Mutating a minibinder against a Rieske domain-containing protein

The target was a Rieske domain-containing protein from Daejeonella, possibly a single domain of it: MRVYLVYIFILSTLISCSKDNLDRIPDVYVSYKITLQEFNIRSQNGLLVVNNQANTGVAGLIIYRRADGAYVAYDRCSSVDPQKRCAIVPDDPNLTATDPCSGAKFSLFDGSPVKAPAQRALKEYKVIITNFDLMVVN

The starting design was a minibinder of 74 residues: SEESEEEMRERIAKTVRKFQIIVSKYQRILRAIAAGEEPGGDELDRVMAQRSPDEMRNQIARSKILMKLLKEQL

Structure prediction before any mutation:
Amino acid sequence: MRVYLVYIFILSTLISCSKDNLDRIPDVYVSYKITLQEFNIRSQNGLLVVNNQANTGVAGLIIYRRADGAYVAYDRCSSVDPQKRCAIVPDDPNLTATDPCSGAKFSLFDGSPVKAPAQRALKEYKVIITNFDLMVVN
Amino acid sequence: SEESEEEMRERIAKTVRKFQIIVSKYQRILRAIAAGEEPGGDELDRVMAQRSPDEMRNQIARSKILMKLLKEQL
Repeated sequence: MRVYLVYIFILSTLISCSKDNLDRIPDVYVSYKITLQEFNIRSQNGLLVVNNQANTGVAGLIIYRRADGAYVAYDRCSSVDPQKRCAIVPDDPNLTATDPCSGAKFSLFDGSPVKAPAQRALKEYKVIITNFDLMVVN
Repeated sequence: SEESEEEMRERIAKTVRKFQIIVSKYQRILRAIAAGEEPGGDELDRVMAQRSPDEMRNQIARSKILMKLLKEQL
């Protein structure tokens, strides 16, 4: 009887442990730097896509200069089923971005969901502006 | 946490109001520049006024497009 209780308890803990991690965009190290001059040359209407590489989050970055002039940066990993690591793609016009796996859309102004099935915002990273550089860090 | 449908609609409406303010600020700044006057205003107005008039007009047009898209969700 005690052996069956231990077996049932172990089985229960294995089942419950992994789900919470699968529902969230993971925390990973972010450290990306670009000169303001290069950002201005490479960006399109204030939007730069950084493809996934070392220290650029889970699925790469979008760096965006908002209509009010402030800079924001987002992990490109969709908040819909983050385990898929589906990278969002800027729309035309580049005011929203779409998760091509689910059709979810996000506002680039604040990362908030604007079309189903999106229910959570994008993961946002800190942007630091110096005289010469733009840095995305967490 | 997940938003209810009503919470989402309220957030979208609030975002639309933010863009209405941004558009109004750029339009006022552009009018002041056209009149040869200082735009004035708060810290955000000073940051916005650093953009060229052509960029201000571009941001007005883009903000109106986004507001239309957001209003379709209400």

The site consisted mostly of target loops, including A67–D68, N94–L95 and the stretch from F109 to A121, with neighboring strand residues such as Y64, R65, R66 and T96. The binder had three helices. Helix 1 faced the target's F109, S112, P113 and A67–D68, helix 2 leaned on D68, and helix 3 lay against N45, A67, N94, L95 and V114.

All structures and outcomes described here are predictions from models, untested by experiment. Each variant was made from, and compared with, the best design up to that point, called the parent sequence. Mutations always refer to the binder.

Variant 1. L69I altered a helix 3 leucine that had no lasting contact with the target. The mutation was computed to be favorable and entered the parent sequence. The new isoleucine only grazed the target's T96, while M8 of the binder began to pack against the target's P113. Isoleucine branches closer to the backbone than leucine and may have seated the helix a little differently, but so faint a contact does not fully explain the gain.

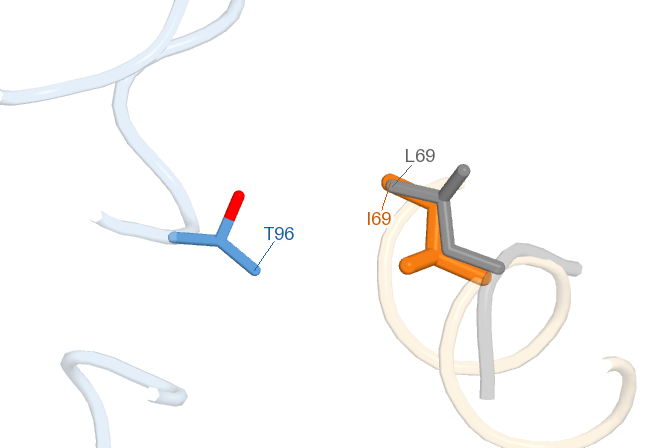
L69I beside target T96, with the old side chain in gray, the new one in orange and target residues in blue. Dashes in these pictures mark polar contacts in a single prediction; the discussion ignores those that don't recur across predictions.

Variant 2. R51E reversed the charge of a loop arginine that hydrogen-bonded to the backbone of target A67 and lay close to the similarly charged target R65. Predicted affinity decreased sharply, and the parent was retained. The variant could not be placed on the target with confidence. An acid might seem a natural partner for R65, but the target's D68 was also nearby and may have repelled it.

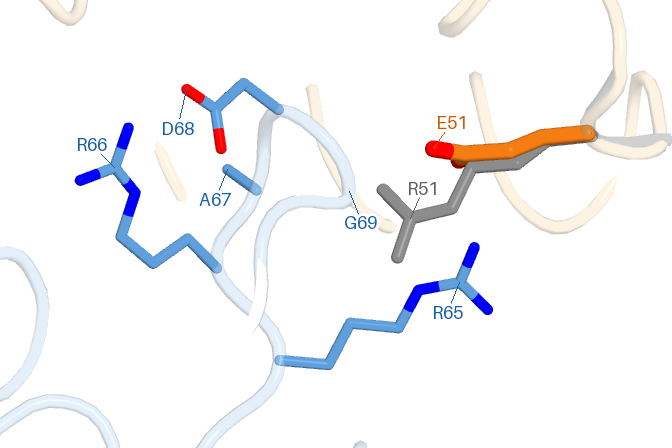
R51E near target R65, R66, A67, D68 and G69, with the variant superimposed on the parent's pose.

Variant 3. E2D+K71E shortened an N-terminal glutamate that packed and formed a salt bridge with target R120, and reversed the charge of a helix 3 lysine with no regular target contact. The pair came out ahead in the prediction, and both mutations were carried forward. D2 formed salt bridges with target R24 as well as R120, and the binder's R11 gained a hydrogen bond to target S112. E71 stayed clear of the target. An aspartate between arginines is a plausible source of the gain, although neither mutation was tried alone.

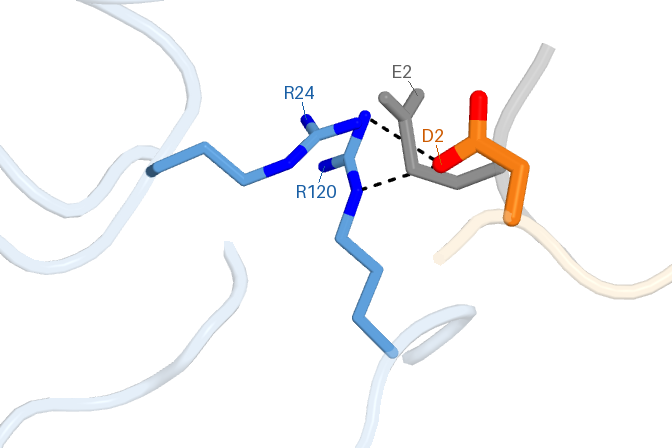
E2D with target R24 and R120.

Variant 4. I22Y put a large aromatic ring in place of a helix 1 isoleucine that rested on target A67, D68 and F109. It was predicted to be severely damaging and was discarded. The tyrosine packed against D68 and hydrogen-bonded to it, but no longer reached A67 or F109. The binder's N58 and R62 lost their hydrogen bonds to target N45, and its K18 approached the like charge of target R66. The ring was probably too bulky to fit without disturbing the rest of the interface.

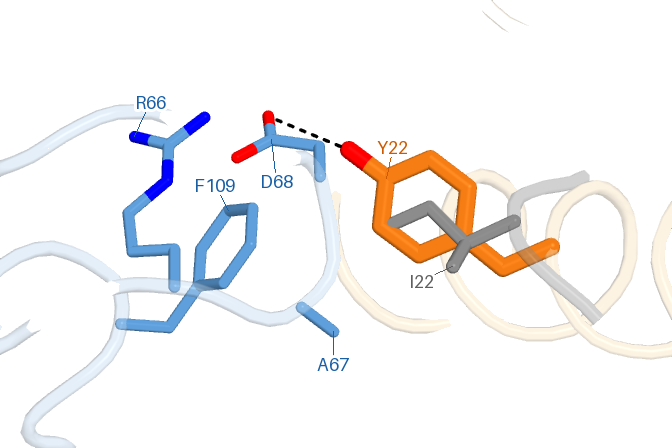
I22Y among target R66, A67, D68 and F109.

Variant 5. M48R introduced a positive charge in helix 2, where methionine only brushed the target's D68. The variant fell far behind in the prediction and was not kept. No reliable binding arrangement emerged, so there was no evidence of a salt bridge with D68. The arginine may have crowded the nearby binder R51 or been repelled by the target's arginines.

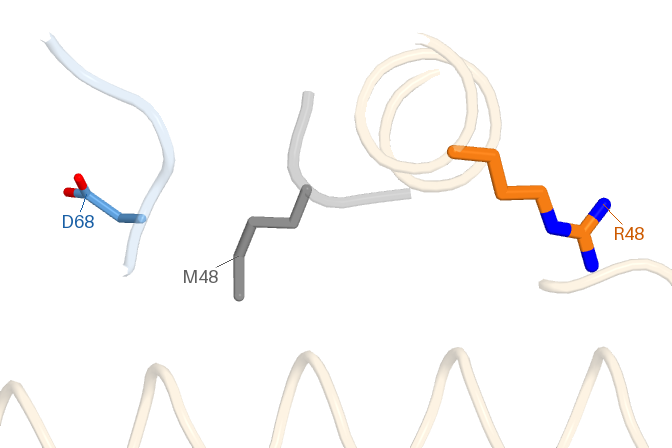
M48R beside target D68, with the variant overlaid on the parent's pose.

Variant 6. F19K exchanged a helix 1 phenylalanine, packed against target F109, for lysine. This was predicted to diminish binding greatly, and the parent stood. The lysine found no stable partner and the binder shifted. Its I22 left target A67 and D68, and its R11 stopped packing on S112, while residues near its N terminus picked up target Q119 and K115. A charged side chain was presumably a poor cover for the nonpolar ring of F109.

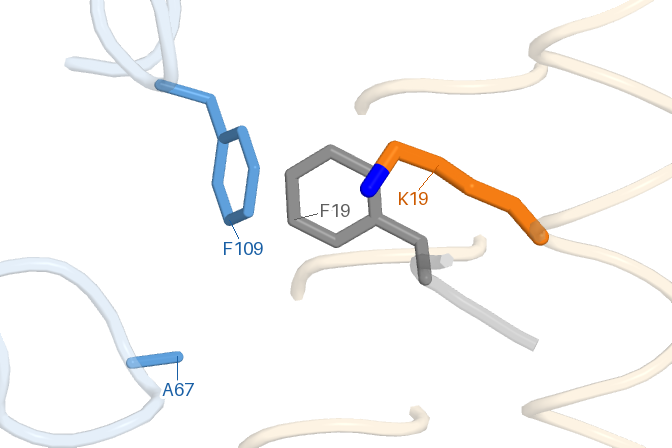
F19K with target A67 and F109.

Variant 7. V47I added a methylene group to a helix 2 valine in glancing contact with target D68. The mutation was predicted to be tolerated, with no clear gain, and was not adopted. Isoleucine touched D68 just as lightly, although the binder's R62 lost its hydrogen bond to the backbone of target N45. This position seemed too peripheral for a small increase in size to matter.

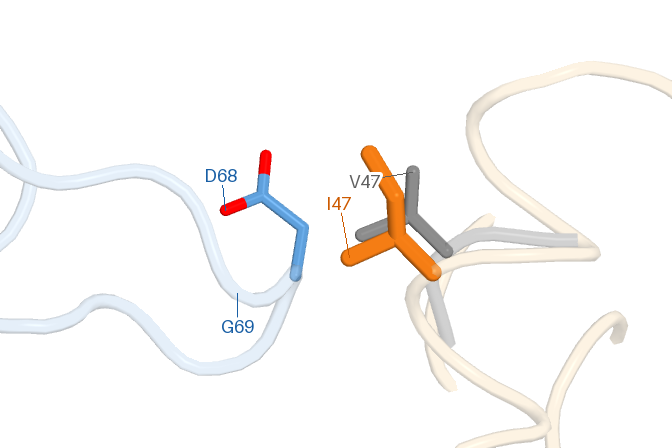
V47I near target D68 and G69.

Variant 8. I22D placed a short acidic side chain where isoleucine had packed against target A67, D68 and F109. Predicted affinity was essentially unchanged, so the parent was kept. The aspartate made no persistent contact, and the binder's Y26 lost its hydrogen bond to the A67 backbone. Meanwhile the binder's D2 and E3 engaged target Q119, its E5 packed on A116, and its R51 moved away from R65. These changes may have offset the losses. Set beside I22Y, the result suggested that losing the isoleucine's packing cost less than forcing a large ring into contact.

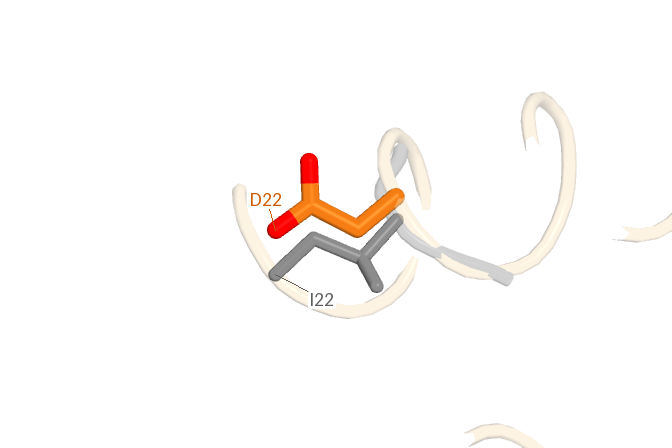
I22D, with the parent superimposed on the variant's pose and no target residue near enough to draw.

Variant 9. R51Y substituted tyrosine for the loop arginine that sat near target R65 and hydrogen-bonded to the backbone of R66 and A67. The substitution was computed to be strongly unfavorable and was dropped. Tyrosine formed a hydrogen bond with R65 and removed the charge repulsion, but did not keep the backbone bonds. Its rigid ring may have fitted poorly against this turn of the target.

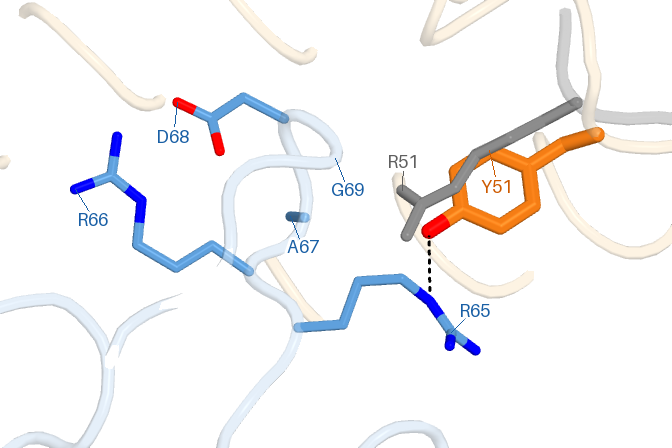
R51Y alongside target R65, R66, A67, D68 and G69.

Variant 10. Q59M replaced a helix 3 glutamine that packed on target A67 with a nonpolar residue of similar length. Predicted affinity decreased steeply, leaving the parent in place. The modelled complex was too uncertain to assign new contacts. The amide may have suited the polar backbone around A67, but the glutamine's packing alone did not explain so large a loss.

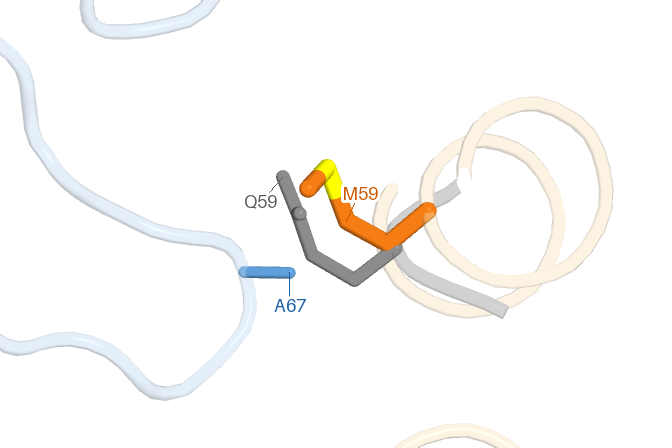
Q59M next to target A67.

Variant 11. R11L+I22H changed two helix 1 residues, the arginine that packed on and hydrogen-bonded to target S112 and the isoleucine that lay on A67, D68 and F109. The variant came out about level in the prediction and was not carried forward. Neither new residue held a contact with the target, and the binder adopted a different pose. The tie therefore probably reflected an alternative way of docking, and said little about either mutation in the original arrangement.

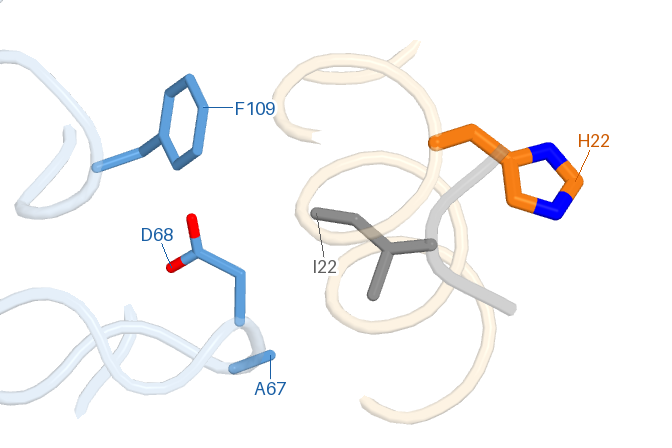
I22H with target A67, D68 and F109.

Variant 12. S63D enlarged and charged a helix 3 serine that lay just within reach of target A67. It was predicted to be highly damaging, and the serine was retained. No trustworthy pose was obtained. A carboxylate here may have been too confined to stay hydrated, or too close to target D68, which would explain how a lightly touching position could be so sensitive.

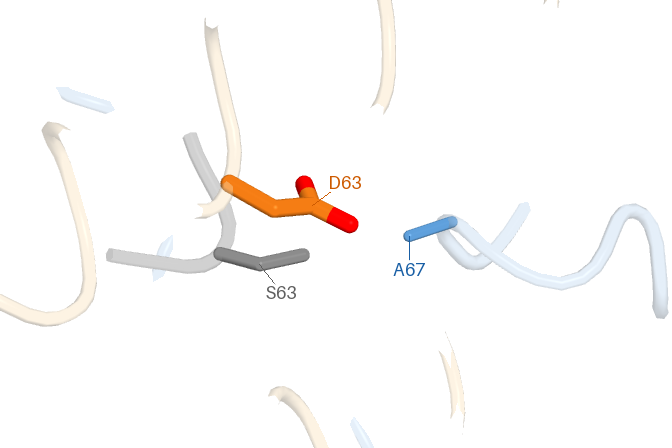
S63D next to target A67.

Variant 13. R11E reversed the charge of the helix 1 arginine that lay against target S112 and hydrogen-bonded to it. The variant came out far behind in the prediction and was rejected. Glutamate made only marginal contact with S112. The binder's D2 lost its salt bridges to target R24 and R120, and its R62 lost the bond to the N45 backbone. New contacts from binder S4, M8 and I12 to target Q119, K115 and V114, respectively, evidently did not compensate. Repulsion from the target's D110 may have displaced this end of the helix.

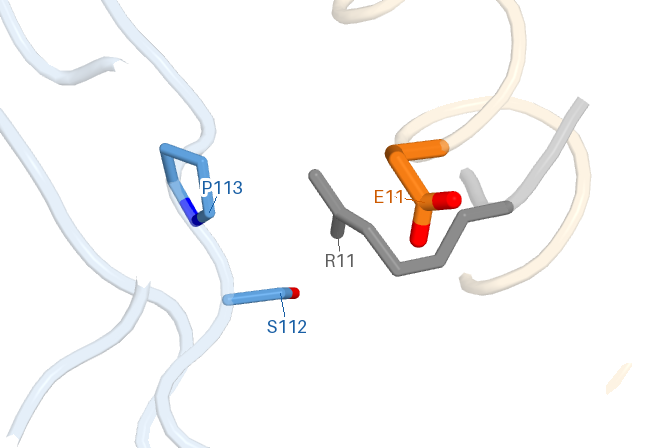
R11E beside target S112 and P113.

Variant 14. L66A+I69M altered two helix 3 residues, a leucine packed on target L95 and the isoleucine that skimmed T96. Together they were computed to be unfavorable, and neither was kept. Alanine still touched L95, and methionine reached target P93. Helix 1 gained packing on target V114 and F109, but the binder's D2 lost its salt bridges and its R11 lost the hydrogen bond to S112. Thinner coverage of L95 or repositioning by the longer methionine could have been responsible; the pair did not separate these causes.

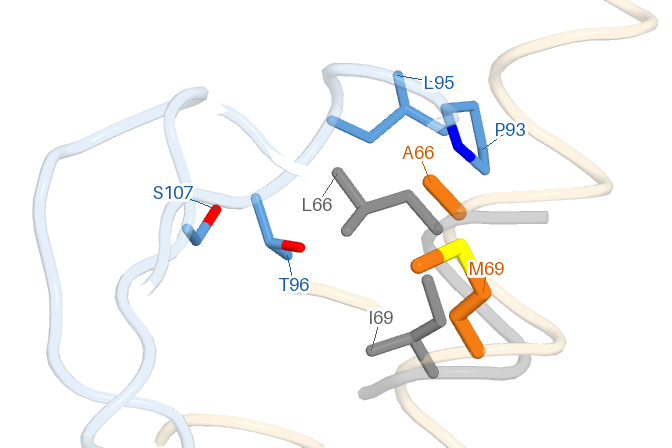
L66A+I69M with target P93, L95, T96 and S107.

Variant 15. F19L replaced the phenylalanine packed on target F109 with a smaller aliphatic residue. The mutation was predicted to boost binding substantially, and the variant became the parent sequence. Leucine kept the contact with F109, and the binder's M8 now packed against target S112, R120 and A121. The gain came even though binder R11 left S112 and D2 lost its salt bridge to R120. Together with F19K, this suggested that the position needed a nonpolar side chain, and that a compact one let helix 1 settle better on the target.

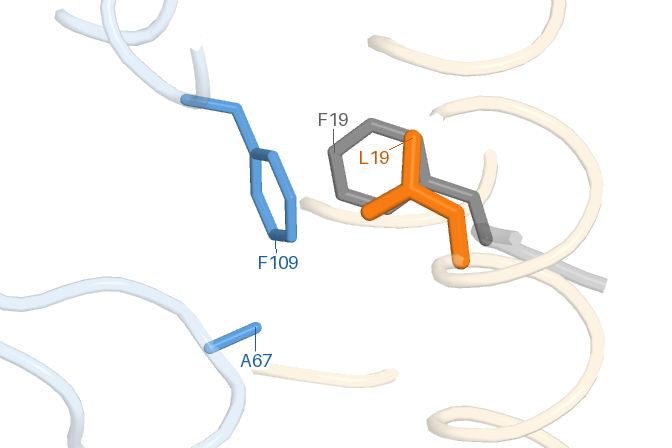
F19L with target A67 and F109.

Variant 16. R51V shortened the loop arginine, which still hydrogen-bonded to the A67 backbone and lay near R65 of the target. The effect was computed to be roughly neutral, and the parent was unchanged. Valine made no sustained contact, so relief of the repulsion may have balanced the lost bond. Although the parent now differed, this implied that R51E and R51Y had suffered more from the charge or bulk they introduced than from the absence of arginine.

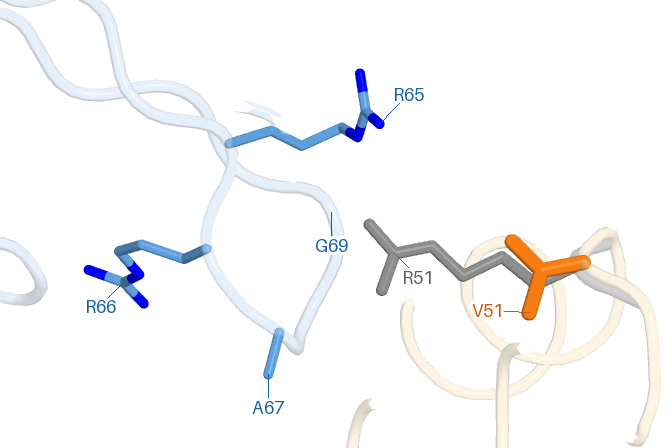
R51V near target R65, R66, A67 and G69.

Variant 17. R11N put a short amide in place of the arginine, which in the current parent hydrogen-bonded to the backbone of target D110. Predicted affinity decreased, and the mutation was set aside. Asparagine had no consistent target contact. The binder's M8 left target S112 and R120, its D2 lost the salt bridge to R24, and its M8, I12 and L70 gathered on target V114. Arginine's reach probably helped hold helix 1 in this pose.

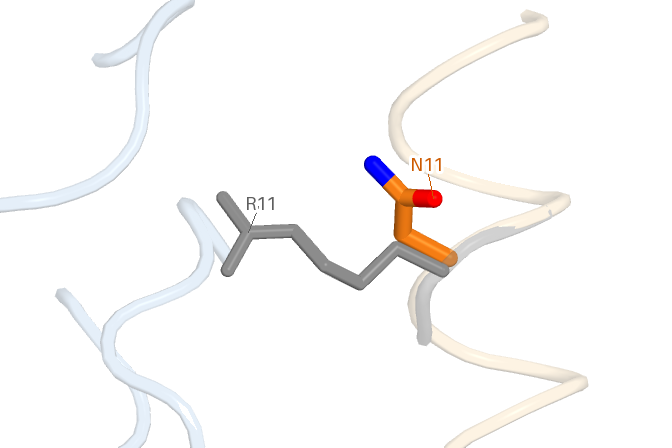
R11N, with the parent overlaid on the variant's pose and no target residue close enough to show.

Variant 18. I69S made a small polar residue of the helix 3 isoleucine, which by now packed against target V114. This was predicted to diminish binding, so isoleucine stayed. Serine did not engage the target. The binder's L70 took up contact with V114 and its R11 with S112, while its M8 and I12 came away from S112. Serine was probably too small and polar to cover the valine, consistent with the earlier preference for isoleucine here.

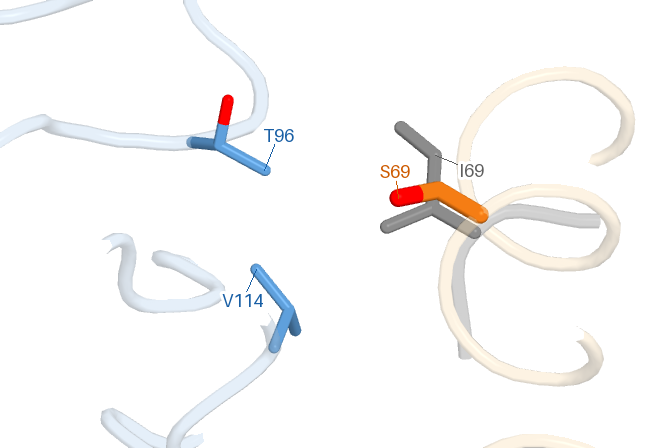
I69S near target T96 and V114.

Variant 19. R11N+I12K combined replacement of the arginine bonded to the target's D110 backbone with replacement of the adjacent isoleucine, which packed on target S112. The double mutant came out behind in the prediction and was not adopted. Asparagine just brushed target P113, and lysine packed on V114. As with R11N alone, binder D2 lost target R24, and binder M8 lost S112 and R120. The shared pattern suggested that R11N accounted for much of the loss and that lysine did not repair it.

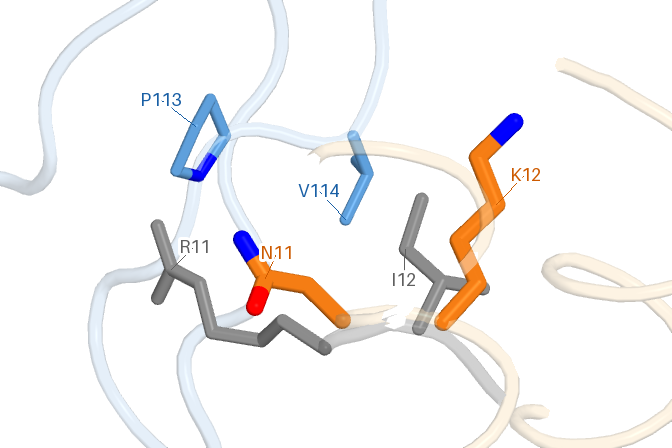
R11N+I12K with target P113 and V114, the parent being superimposed on the variant's pose.

The best design overall was variant 15, which carried E2D+F19L+L69I+K71E. It came out far ahead of the starting design in the prediction, with a confidently modelled interface.

Its sequence was: SDESEEEMRERIAKTVRKLQIIVSKYQRILRAIAAGEEPGGDELDRVMAQRSPDEMRNQIARSKILMKILEEQL

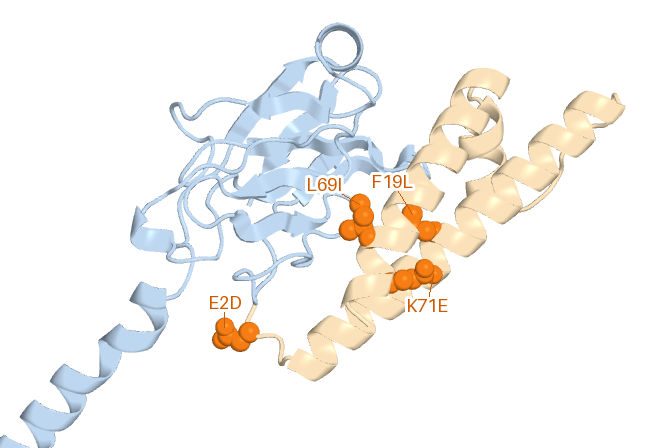
The final complex, with the target in pale blue, the binder in pale orange and the side chains that differ from the start as orange spheres.

For this target, the predictions favored nonpolar side chains of moderate size over the exposed hydrophobic residues. Binder L19 covered target F109, helped by T15, I22 and L66. Binder I65 and L66 lay on L95, I69 lay on V114, and M8 packed among S112, P113, R120 and A121. The clearest preferences were for leucine at position 19 and isoleucine at 69.

Around this packing, the predictions favored a long basic residue at binder position 11 to reach the target's D110 backbone and, less certainly, aspartate at position 2 beside R24. Binder Y26 and R51 hydrogen-bonded to the A67 backbone, N58 to N45, and R62 to Y64 and N94, although of these only R51 was varied, and it proved replaceable by valine.

The surroundings of the target's A67–D68 turn appeared especially sensitive. There the predictions favored keeping binder M48, Q59 and S63, and avoiding tyrosine at 22 or 51, an acid at 51 or 63, arginine at 48 and methionine at 59. Elsewhere they argued against lysine at 19, glutamate or asparagine at 11, and serine at 69.